Biochemist: How does an antibody grip a surface where greasy leucine and methionine side chains sit among aspartates, glutamines and exposed backbone? That is the problem at this largely helical site on a Y4mF family transcriptional regulator from Paracoccaceae.

The target is: MIVDTNMTASSITSVSTAEELGRAIRARRLALGLHQADVAMQSGVSAPTVSAIENGKETARIGLVLQICRDLGLQITLST

The starting Fv, numbered sequentially along each chain, is: VH: QVQLQESGPGLVKPSQTLSLTCSFSGFSSSPDHNNFGWIRQPSGKGLEWLAYIFSGDKKSYNPSLKSRLTISKDTSKNQVSLKITSVTAADTAVYFCAREYFGTFDYWGQGTLVTVSS VL: DIQMTQSTSSLSASVGDRVTITCRASQRISNRLAWYQQKPGKAVKLLIYYASQLQSGVPSRFSGSGSGTDYTLTISSLQQEDFATYFCQQLLSIPTTFGQGTKLEIK

Backbone model:
């Protein structure tokens, strides 16, 4: 799974684990100057849910993860 | 293509309730996910935030107007609505709806003028 | 409430000039600030979010800077289409509030 973090420059990060995806989400949030509570409010989830996803919770609901990615402007691309 | 269109009564008499509707379309997220706000601008003056509505029907109001405001979202009709009770001449303004994104408003409607006059 | 002050209500400049518009918050807002452009007869346009982040589709001649209570919008080379009124918005606390606007007139 490839996460495109580009809003101002091309940056592609390859992720293969929930932990790697969680770190990419956290890095994007921090680059935007956002708190976890801001993401929670925007995405309609709890702040503990955002924290768990950023920390690599492997059982996180995929729909919530994808919603947070969309809200942060992270484009997810699949390659074979 | 993202679109927002305000609709309002044009003219309202003092003490009546002002009702505004915003039709939205072209967003790629599920209908409930999109967040919105209402902002107004009296003629020749600055912008005043009125309300936010978030997913899960969470709401936030400008405290100076909170007792008079009601915001709602009808995702089946792709509409956001605002009601302002007990209007006065001070409520005369152009009213905008806008999509909320992390507190900002990244897409705006063109606005609808509401005049409060006897 | 956090008050946002734009000390200049109107300014004039020529095409090609570097223009700076300022905004001051009544307390620190931790870069929770946006800039908007309002042109007569057009929808309001978001230019800058979180003090310095350029909104998609906004020309690169626009930039934002500042911290704490003092923020600026800069147009590096003014174009004829940049005639407009510019507003700042603090995003830190409810009620979110706007500056009163700076009207940019092009000579």
């Amino acid at each position: 799974m490839i996460v495109d973090t580009n809003m101002t420059a091309s940056s592609i990060t390859s992720v293969s684990t929930a932990e790697e995806l969680g770190r990419a989400i956290r890095a994007r949030r921090l680059a935007l100057g956002l708190h976890q509570a801001d993401v929670a409010m925007q995405s309609g989830v709890s702040a503990p849910t955002v924290s768990a996803i950023e920390n690599g919770k492997e059982t996180a609901r995929i729909g919530l993860v994808l919603q947070i990615c969309r809200d942060l402007g992270l484009q997810i691309t699949l390659s074979t | 293509q993202v679109q927002l269109q305000e609709s309002g009564p044009g003219l309202v008499k003092p003490s009546q309730t002002l009702s505004l509707t915003c039709s939205f379309s072209g967003f790629s997220s599920s209908p409930d996910h999109n967040n919105f706000g209402w902002i107004r601008q009296p003629s020749g003056k600055g912008l005043e935030w009125l309300a936010y509505i978030f997913s899960g029907d969470k709401k936030s109001y400008n405290p100076s107007l909170k007792s008079r405001l009601t915001i709602s979202k009808d995702t089946s009709k792709n509409q956001v609505s605002l009601k302002i009770t007990s209007v006065t001449a001070a409520d005369t303004a152009v009213y905008f709806c806008a999509r909320e994104y992390f507190g900002t408003f990244d897409y705006w409607g063109q606005g609808t003028l509401v005049t409060v006059s006897s | 409430d956090i008050q946002m002050t734009q000390s200049t209500s109107s300014l004039s400049a020529s095409v090609g000039d570097r223009v700076t518009i300022t905004c001051r918050a009544s307390q620190r807002i931790s870069n929770r600030l946006a800039w908007y452009q309002q042109k007569p007869g057009k929808a309001v346009k978001l230019l800058i979010y979180y003090a310095s982040q350029l909104q998609s589709g906004v020309p690169s001649r626009f930039s934002g800077s500042g911290s704490g209570t003092d923020y600026t919008l800069t147009i590096s080379s003014l174009q004829q289409e940049d005639f407009a009124t510019y507003f700042c918005q603090q995003l830190l606390s409810i009620p979110t509030t706007f500056g009163q606007g700076t009207k940019l007139e092009i000579k």

Structural biologist: The structures here are computed, so every effect on binding is a prediction too, not a measurement. Initially, the heavy chain meets the target around Met41, Gln42 and Asp71, while the light chain lies by target Gly33, Leu34 and Asp38. Each design builds on the best so far, the parent.

Biochemist: What does heavy Asn35Asp do in CDR-H1?

Structural biologist: Predicted affinity falls sharply. Asparagine hydrogen-bonds to the backbone of target Gln42, while the mutant has no reliable pose. Aspartate is similar in shape, but losing a donor and adding charge probably suits that backbone poorly.

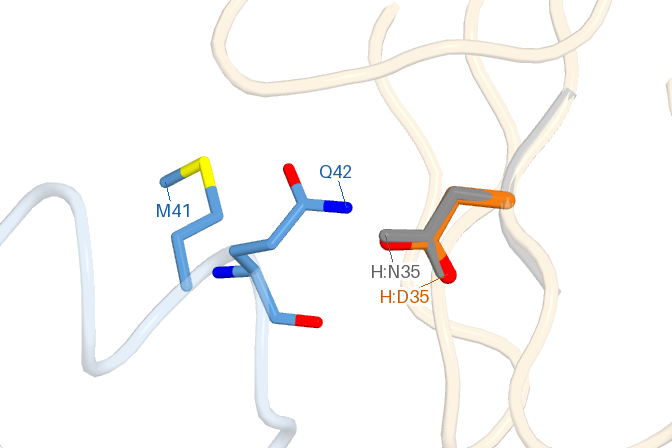
Heavy Asn35Asp is overlaid on the parent's pose near target Met41 and Gln42, with the old side chain gray, the new one orange and the target blue. These views use one predicted model apiece and draw its polar contacts as dashes; some don't hold up in repeat predictions, and the text doesn't count them.

Biochemist: And heavy Thr104Val, in CDR-H3?

Structural biologist: It ranks worse than the parent. Threonine has no persistent target contact, and the valine design cannot be placed with confidence, so the contacts don't explain the loss.

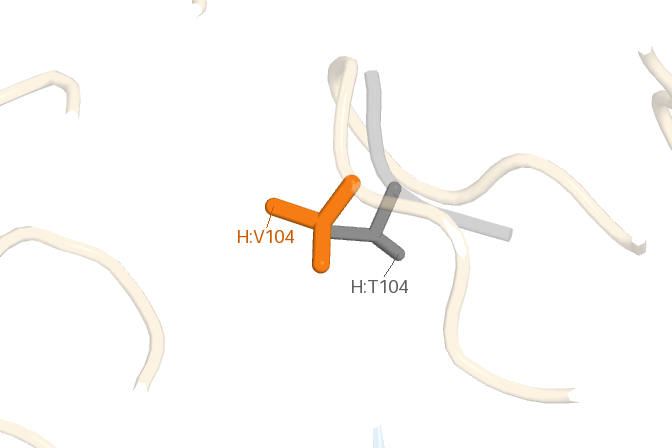
Heavy Thr104Val is shown with no target residue close enough to draw.

Biochemist: What about heavy Asn35Arg with light Tyr50Asp?

Structural biologist: The pair scores far below the parent, and its placement is uncertain. It replaces both the asparagine bonded to target Gln42 and a CDR-L2 ring resting on target Leu34. Either new charge could be responsible.

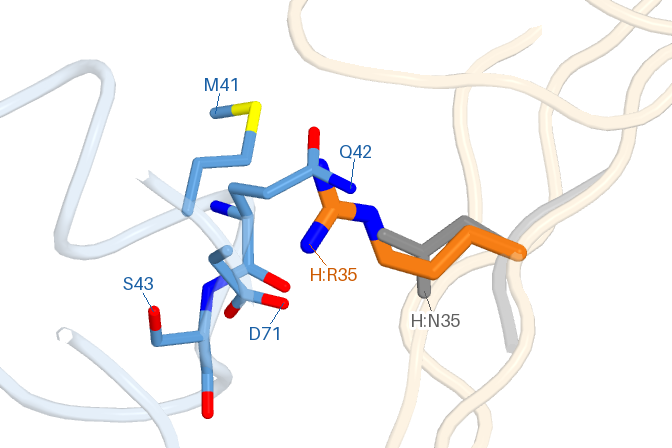
Heavy Asn35Arg is laid onto the parent's pose beside target Met41, Gln42, Ser43 and Asp71.

Biochemist: Heavy Phe102Tyr adds a hydroxyl to CDR-H3. How does it fare?

Structural biologist: Predicted affinity decreases greatly. Phenylalanine nestles among target Leu34, Asp38, Val39, Gln42 and Asp71, with its backbone hydrogen-bonded to Gln42. Tyrosine yields no dependable pose, perhaps because this pocket lacks room or a partner for the hydroxyl.

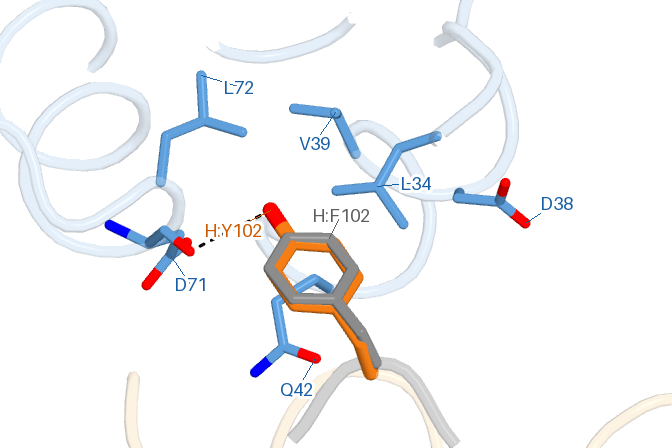
Heavy Phe102Tyr appears among target Leu34, Asp38, Val39, Gln42, Asp71 and Leu72.

Biochemist: What happens with heavy Ser55Pro, in CDR-H2?

Structural biologist: Predicted affinity rises, and this becomes the parent. Serine only grazes target Gln42, Ser43 and Gly44, whereas proline packs against them. Heavy Glu100 also gains a hydrogen bond to target Gln42, and heavy Phe102 reaches target Leu72. Proline's ring may fill space while steadying the loop.

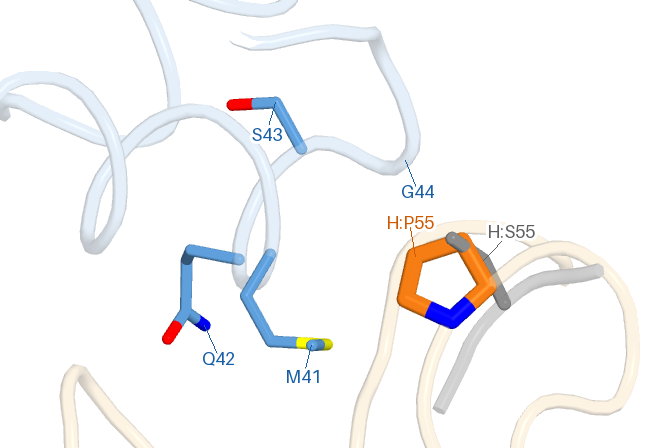
Heavy Ser55Pro is shown beside target Gln42, Ser43 and Gly44.

Biochemist: And heavy Glu100Val with heavy Gly103Phe, both in CDR-H3?

Structural biologist: Together they outperform the parent in silico, and both carry forward. Valine gives up glutamate's hydrogen bond and merely brushes target Gln42. Where glycine hardly met that same residue, phenylalanine lies against target Asp38 and Met41. The added packing plausibly outweighs the lost bond, but neither mutation is tested alone.

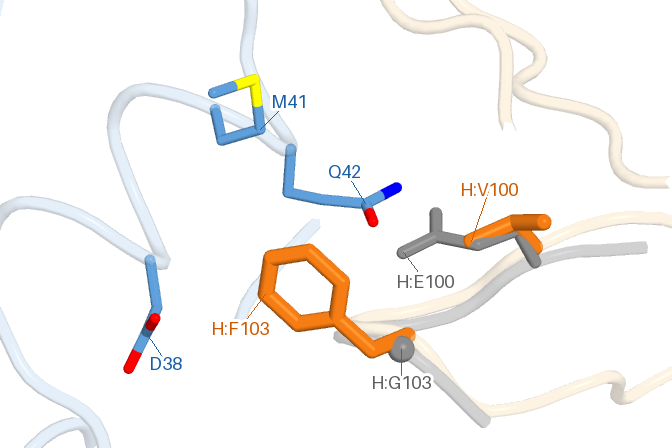
Heavy Gly103Phe and Glu100Val appear with target Asp38, Met41 and Gln42.

Biochemist: How about heavy Tyr101Phe with light Tyr50Ser?

Structural biologist: That design ranks worse. Heavy Tyr101, in CDR-H3, packs against target Asp71 and hydrogen-bonds to its backbone, while phenylalanine only skims Asp71 and Gln42. Light Ser50 trades packing on target Leu34 for a bond to the backbone of target Leu32. Either exchange could account for the decline.

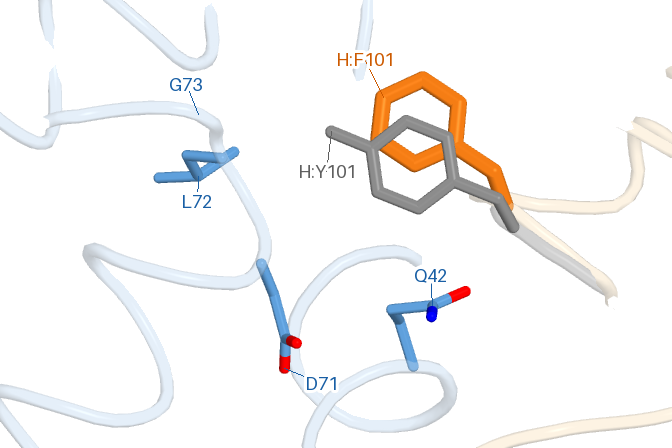
Heavy Tyr101Phe is drawn near target Gln42, Asp71, Leu72 and Gly73.

Biochemist: And heavy Tyr101Trp with light Leu91Ile?

Structural biologist: Predicted affinity is about unchanged, so the parent stays. Tryptophan keeps the bond to the backbone of target Asp71, presumably through its ring NH, though it loses the packing. Neither residue at light position 91, in CDR-L3, contacts the target consistently.

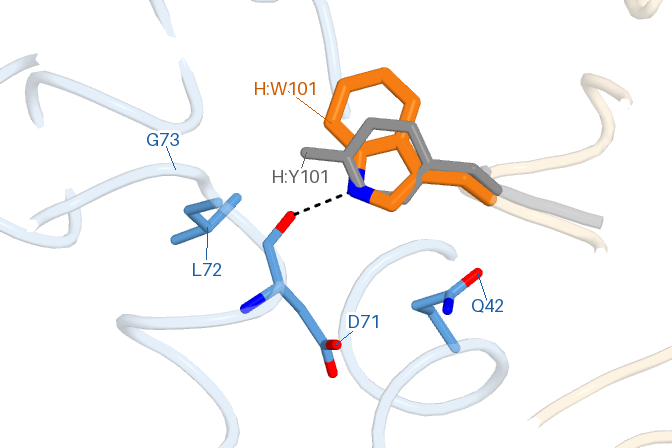
Heavy Tyr101Trp is shown with target Gln42, Asp71, Leu72 and Gly73.

Biochemist: What does heavy Phe54Met do in CDR-H2?

Structural biologist: It scores below the parent. Both side chains rest on target Met41, so the contacts alone don't explain it. A flat, rigid ring may cover methionine better than another flexible chain does.

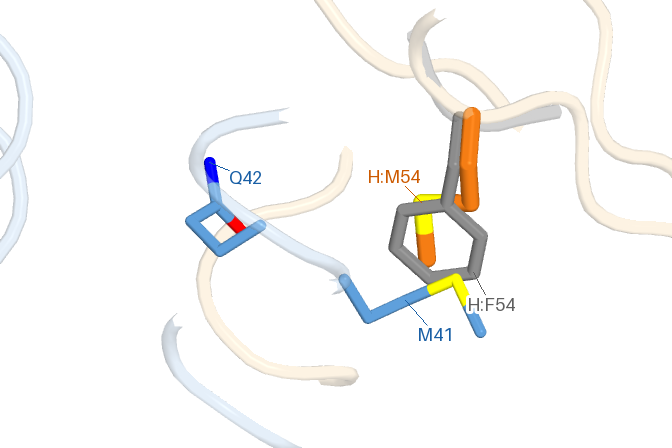
Heavy Phe54Met appears beside target Met41 and Gln42.

Biochemist: And heavy Phe54Ile?

Structural biologist: Predicted affinity falls steeply. Isoleucine still meets target Met41, but the binding pose moves. Branching near the backbone may fit poorly where the ring lay, which suggests that hydrophobicity alone is insufficient.

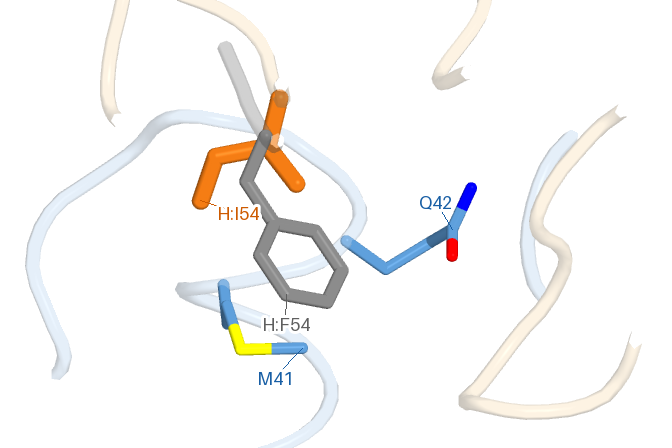
Heavy Phe54Ile is drawn with target Met41 and Gln42.

Biochemist: How does heavy Tyr101His compare?

Structural biologist: It ranks about level with the parent, which is retained. Histidine preserves both the packing on target Asp71 and the bond to its backbone. Tyrosine, tryptophan and histidine can all donate a side-chain hydrogen bond and phenylalanine cannot, so a donor may be what matters.

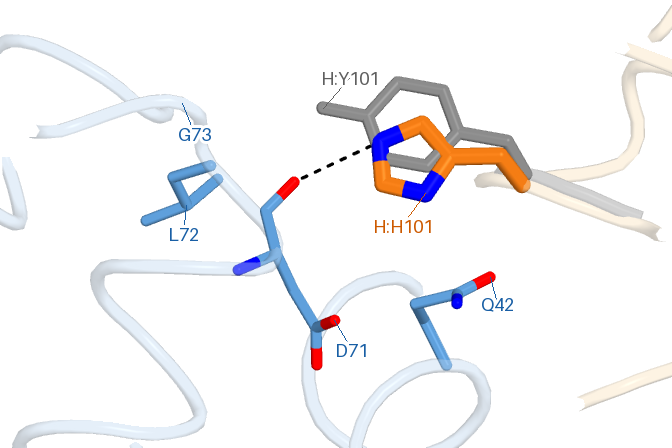
Heavy Tyr101His appears near target Gln42, Asp71, Leu72 and Gly73.

Biochemist: What about heavy Pro55Leu with heavy Phe102Ser?

Structural biologist: They underperform badly in silico, with no trustworthy pose. In this parent, the proline sits against target Gly44 and the phenylalanine occupies the pocket by target Leu34, Val39 and Leu72. Serine would probably leave that pocket largely empty, though losing proline may also contribute.

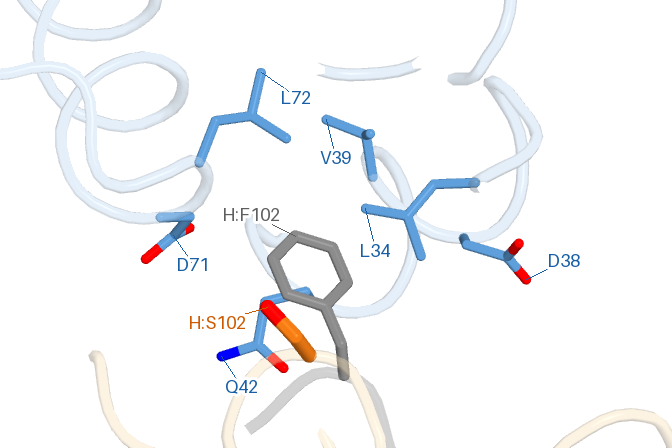
Heavy Phe102Ser is overlaid on the parent's pose among target Leu34, Val39, Gln42 and Leu72.

Biochemist: And heavy Phe102Leu with light Arg32Glu?

Structural biologist: Predicted affinity decreases sharply, and no convincing pose emerges. The arginine, in CDR-L1, forms a salt bridge with target Asp38 and bonds to the backbone of target Gly33. Glutamate could repel that aspartate and leucine could underfill the pocket, but the effects can't be separated.

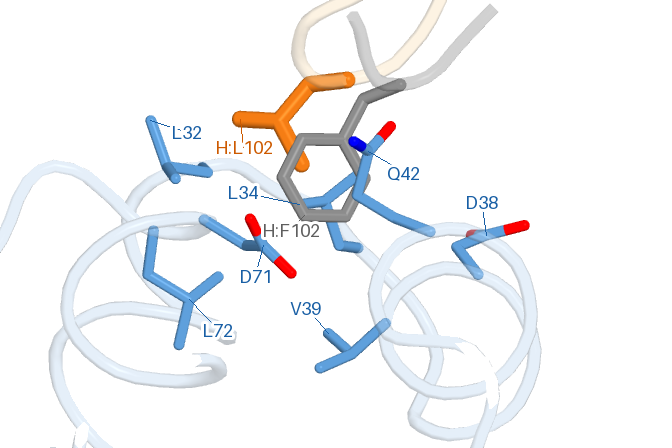
Heavy Phe102Leu is shown among target Leu34, Asp38, Val39 and Leu72.

Biochemist: What does light Arg32Tyr do?

Structural biologist: It ranks worse. Tyrosine packs against target His35 and Asp38 and hydrogen-bonds to the latter, but the salt bridge and the bond to target Gly33 disappear. Heavy Phe103 also loses its packing on target Asp38. A neutral partner seems to serve that carboxylate less well than a positive one.

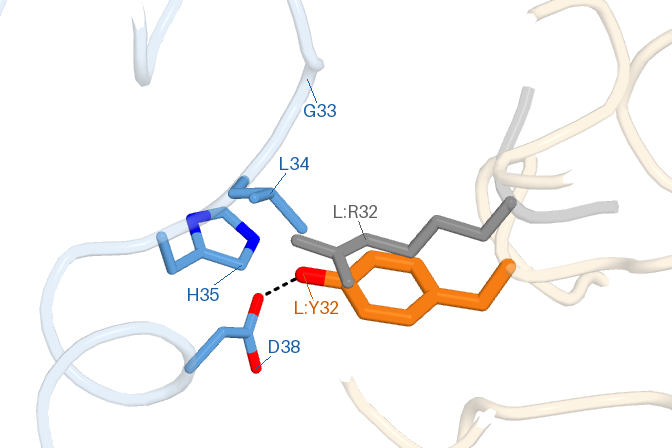
Light Arg32Tyr appears with target Gly33, Leu34, His35 and Asp38.

Biochemist: How does heavy Phe102Ile fare?

Structural biologist: It scores far below the parent. Isoleucine keeps the backbone-mediated bond to target Gln42 and packs against Leu34 and Gln42, but loses target Asp38, Val39, Asp71 and Leu72. The shorter, branched side chain apparently cannot span the pocket.

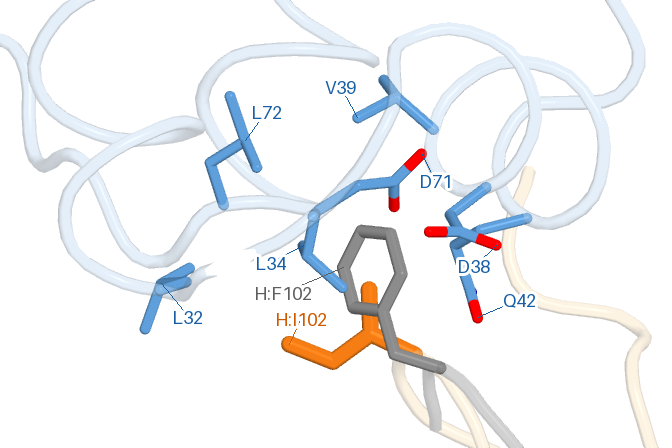
Heavy Phe102Ile is drawn among target Leu34, Asp38, Val39, Gln42, Asp71 and Leu72.

Biochemist: And heavy Phe102Asp with light Arg32Tyr?

Structural biologist: This design ranks far worse and has no reliable placement. The tyrosine alone costs the salt bridge to target Asp38 but does less harm, so the extra loss probably comes from swapping the ring for a carboxylate between target Asp38 and Asp71.

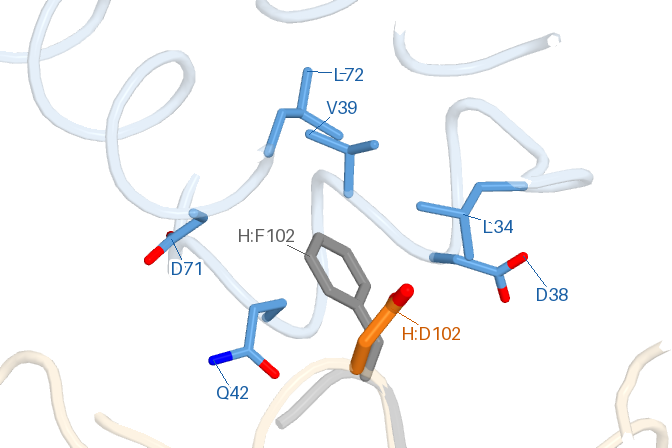
Heavy Phe102Asp is laid onto the parent's pose near target Leu34, Asp38, Val39 and Asp71.

Biochemist: What happens with heavy Val100His?

Structural biologist: Predicted affinity falls a long way. Valine only brushes target Gln42, and histidine only brushes Met41 and Gln42, yet the pose shifts. Heavy His33, Tyr101 and Phe103 pick up target Arg70, Val3 and Ile2, respectively. Meanwhile heavy Pro55 loses target Gly44, heavy Phe103 loses target Met41, and light Arg32 loses its bond to target Gly33. The extra bulk may push the antibody into a poorer fit.

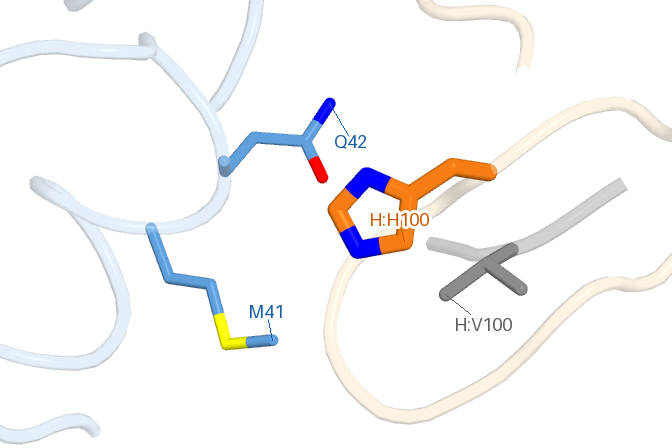
Heavy Val100His is shown beside target Met41 and Gln42.

Biochemist: And light Gln53Asn, in CDR-L2?

Structural biologist: Predicted affinity increases, and the mutation is kept. Asparagine retains glutamine's packing on target Leu32 and adds a hydrogen bond to its backbone, while light Tyr49, in the framework, now rests on that leucine too. Heavy Tyr101 loses its packing on target Asp71, and light Arg32 its bond to target Gly33. The shorter amide seems well enough placed to offset those losses.

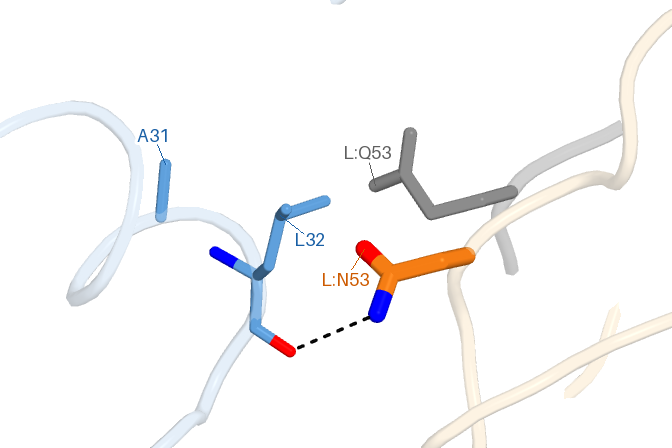
Light Gln53Asn appears next to target Ala31 and Leu32.

Biochemist: Which design is best overall?

Structural biologist: The one combining heavy Ser55Pro, Glu100Val and Gly103Phe with light Gln53Asn. It ranks far better than the start, and its interface is predicted with confidence.

Its sequence is: VH: QVQLQESGPGLVKPSQTLSLTCSFSGFSSSPDHNNFGWIRQPSGKGLEWLAYIFPGDKKSYNPSLKSRLTISKDTSKNQVSLKITSVTAADTAVYFCARVYFFTFDYWGQGTLVTVSS VL: DIQMTQSTSSLSASVGDRVTITCRASQRISNRLAWYQQKPGKAVKLLIYYASNLQSGVPSRFSGSGSGTDYTLTISSLQQEDFATYFCQQLLSIPTTFGQGTKLEIK

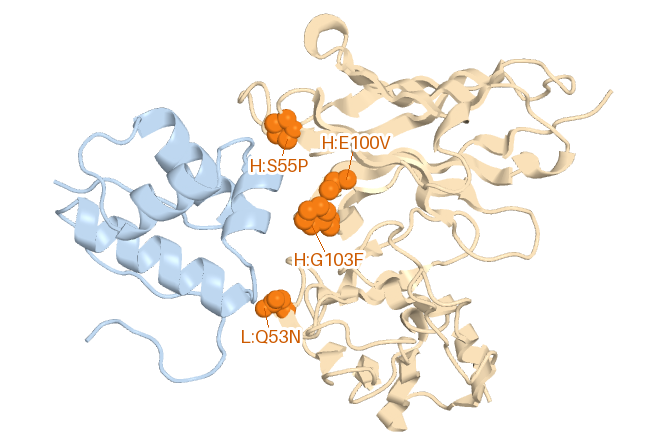
The whole final complex shows the target in pale blue and the binder in pale orange, with side chains that differ from the start as orange spheres.

Biochemist: So what does this target want from a binder?

Structural biologist: The predictions favor aromatic packing surrounded by hydrogen bonds to the target's backbone. At the center, heavy Phe102 fills the pocket by target Leu34, Val39 and Leu72. Heavy Phe54 covers target Met41, as does heavy Phe103 when accompanied by Val100, and heavy Pro55 fits against target Gly44.

Around these, the models favor short amides at heavy 35 and light 53 for the backbones of target Gln42 and Leu32, a ring bearing a donor at heavy 101 for the backbone of target Asp71, and arginine at light 32 for target Asp38. Light Tyr50 covers target Leu34, though its contribution is never isolated.

They disfavor smaller or more polar replacements for heavy Phe102, nonaromatic residues at heavy 54, charge at heavy 35, histidine at heavy 100 and valine at heavy 104. Even a conservative substitution can sharply lower predicted affinity here, so match shape and hydrogen bonding as well as hydrophobicity.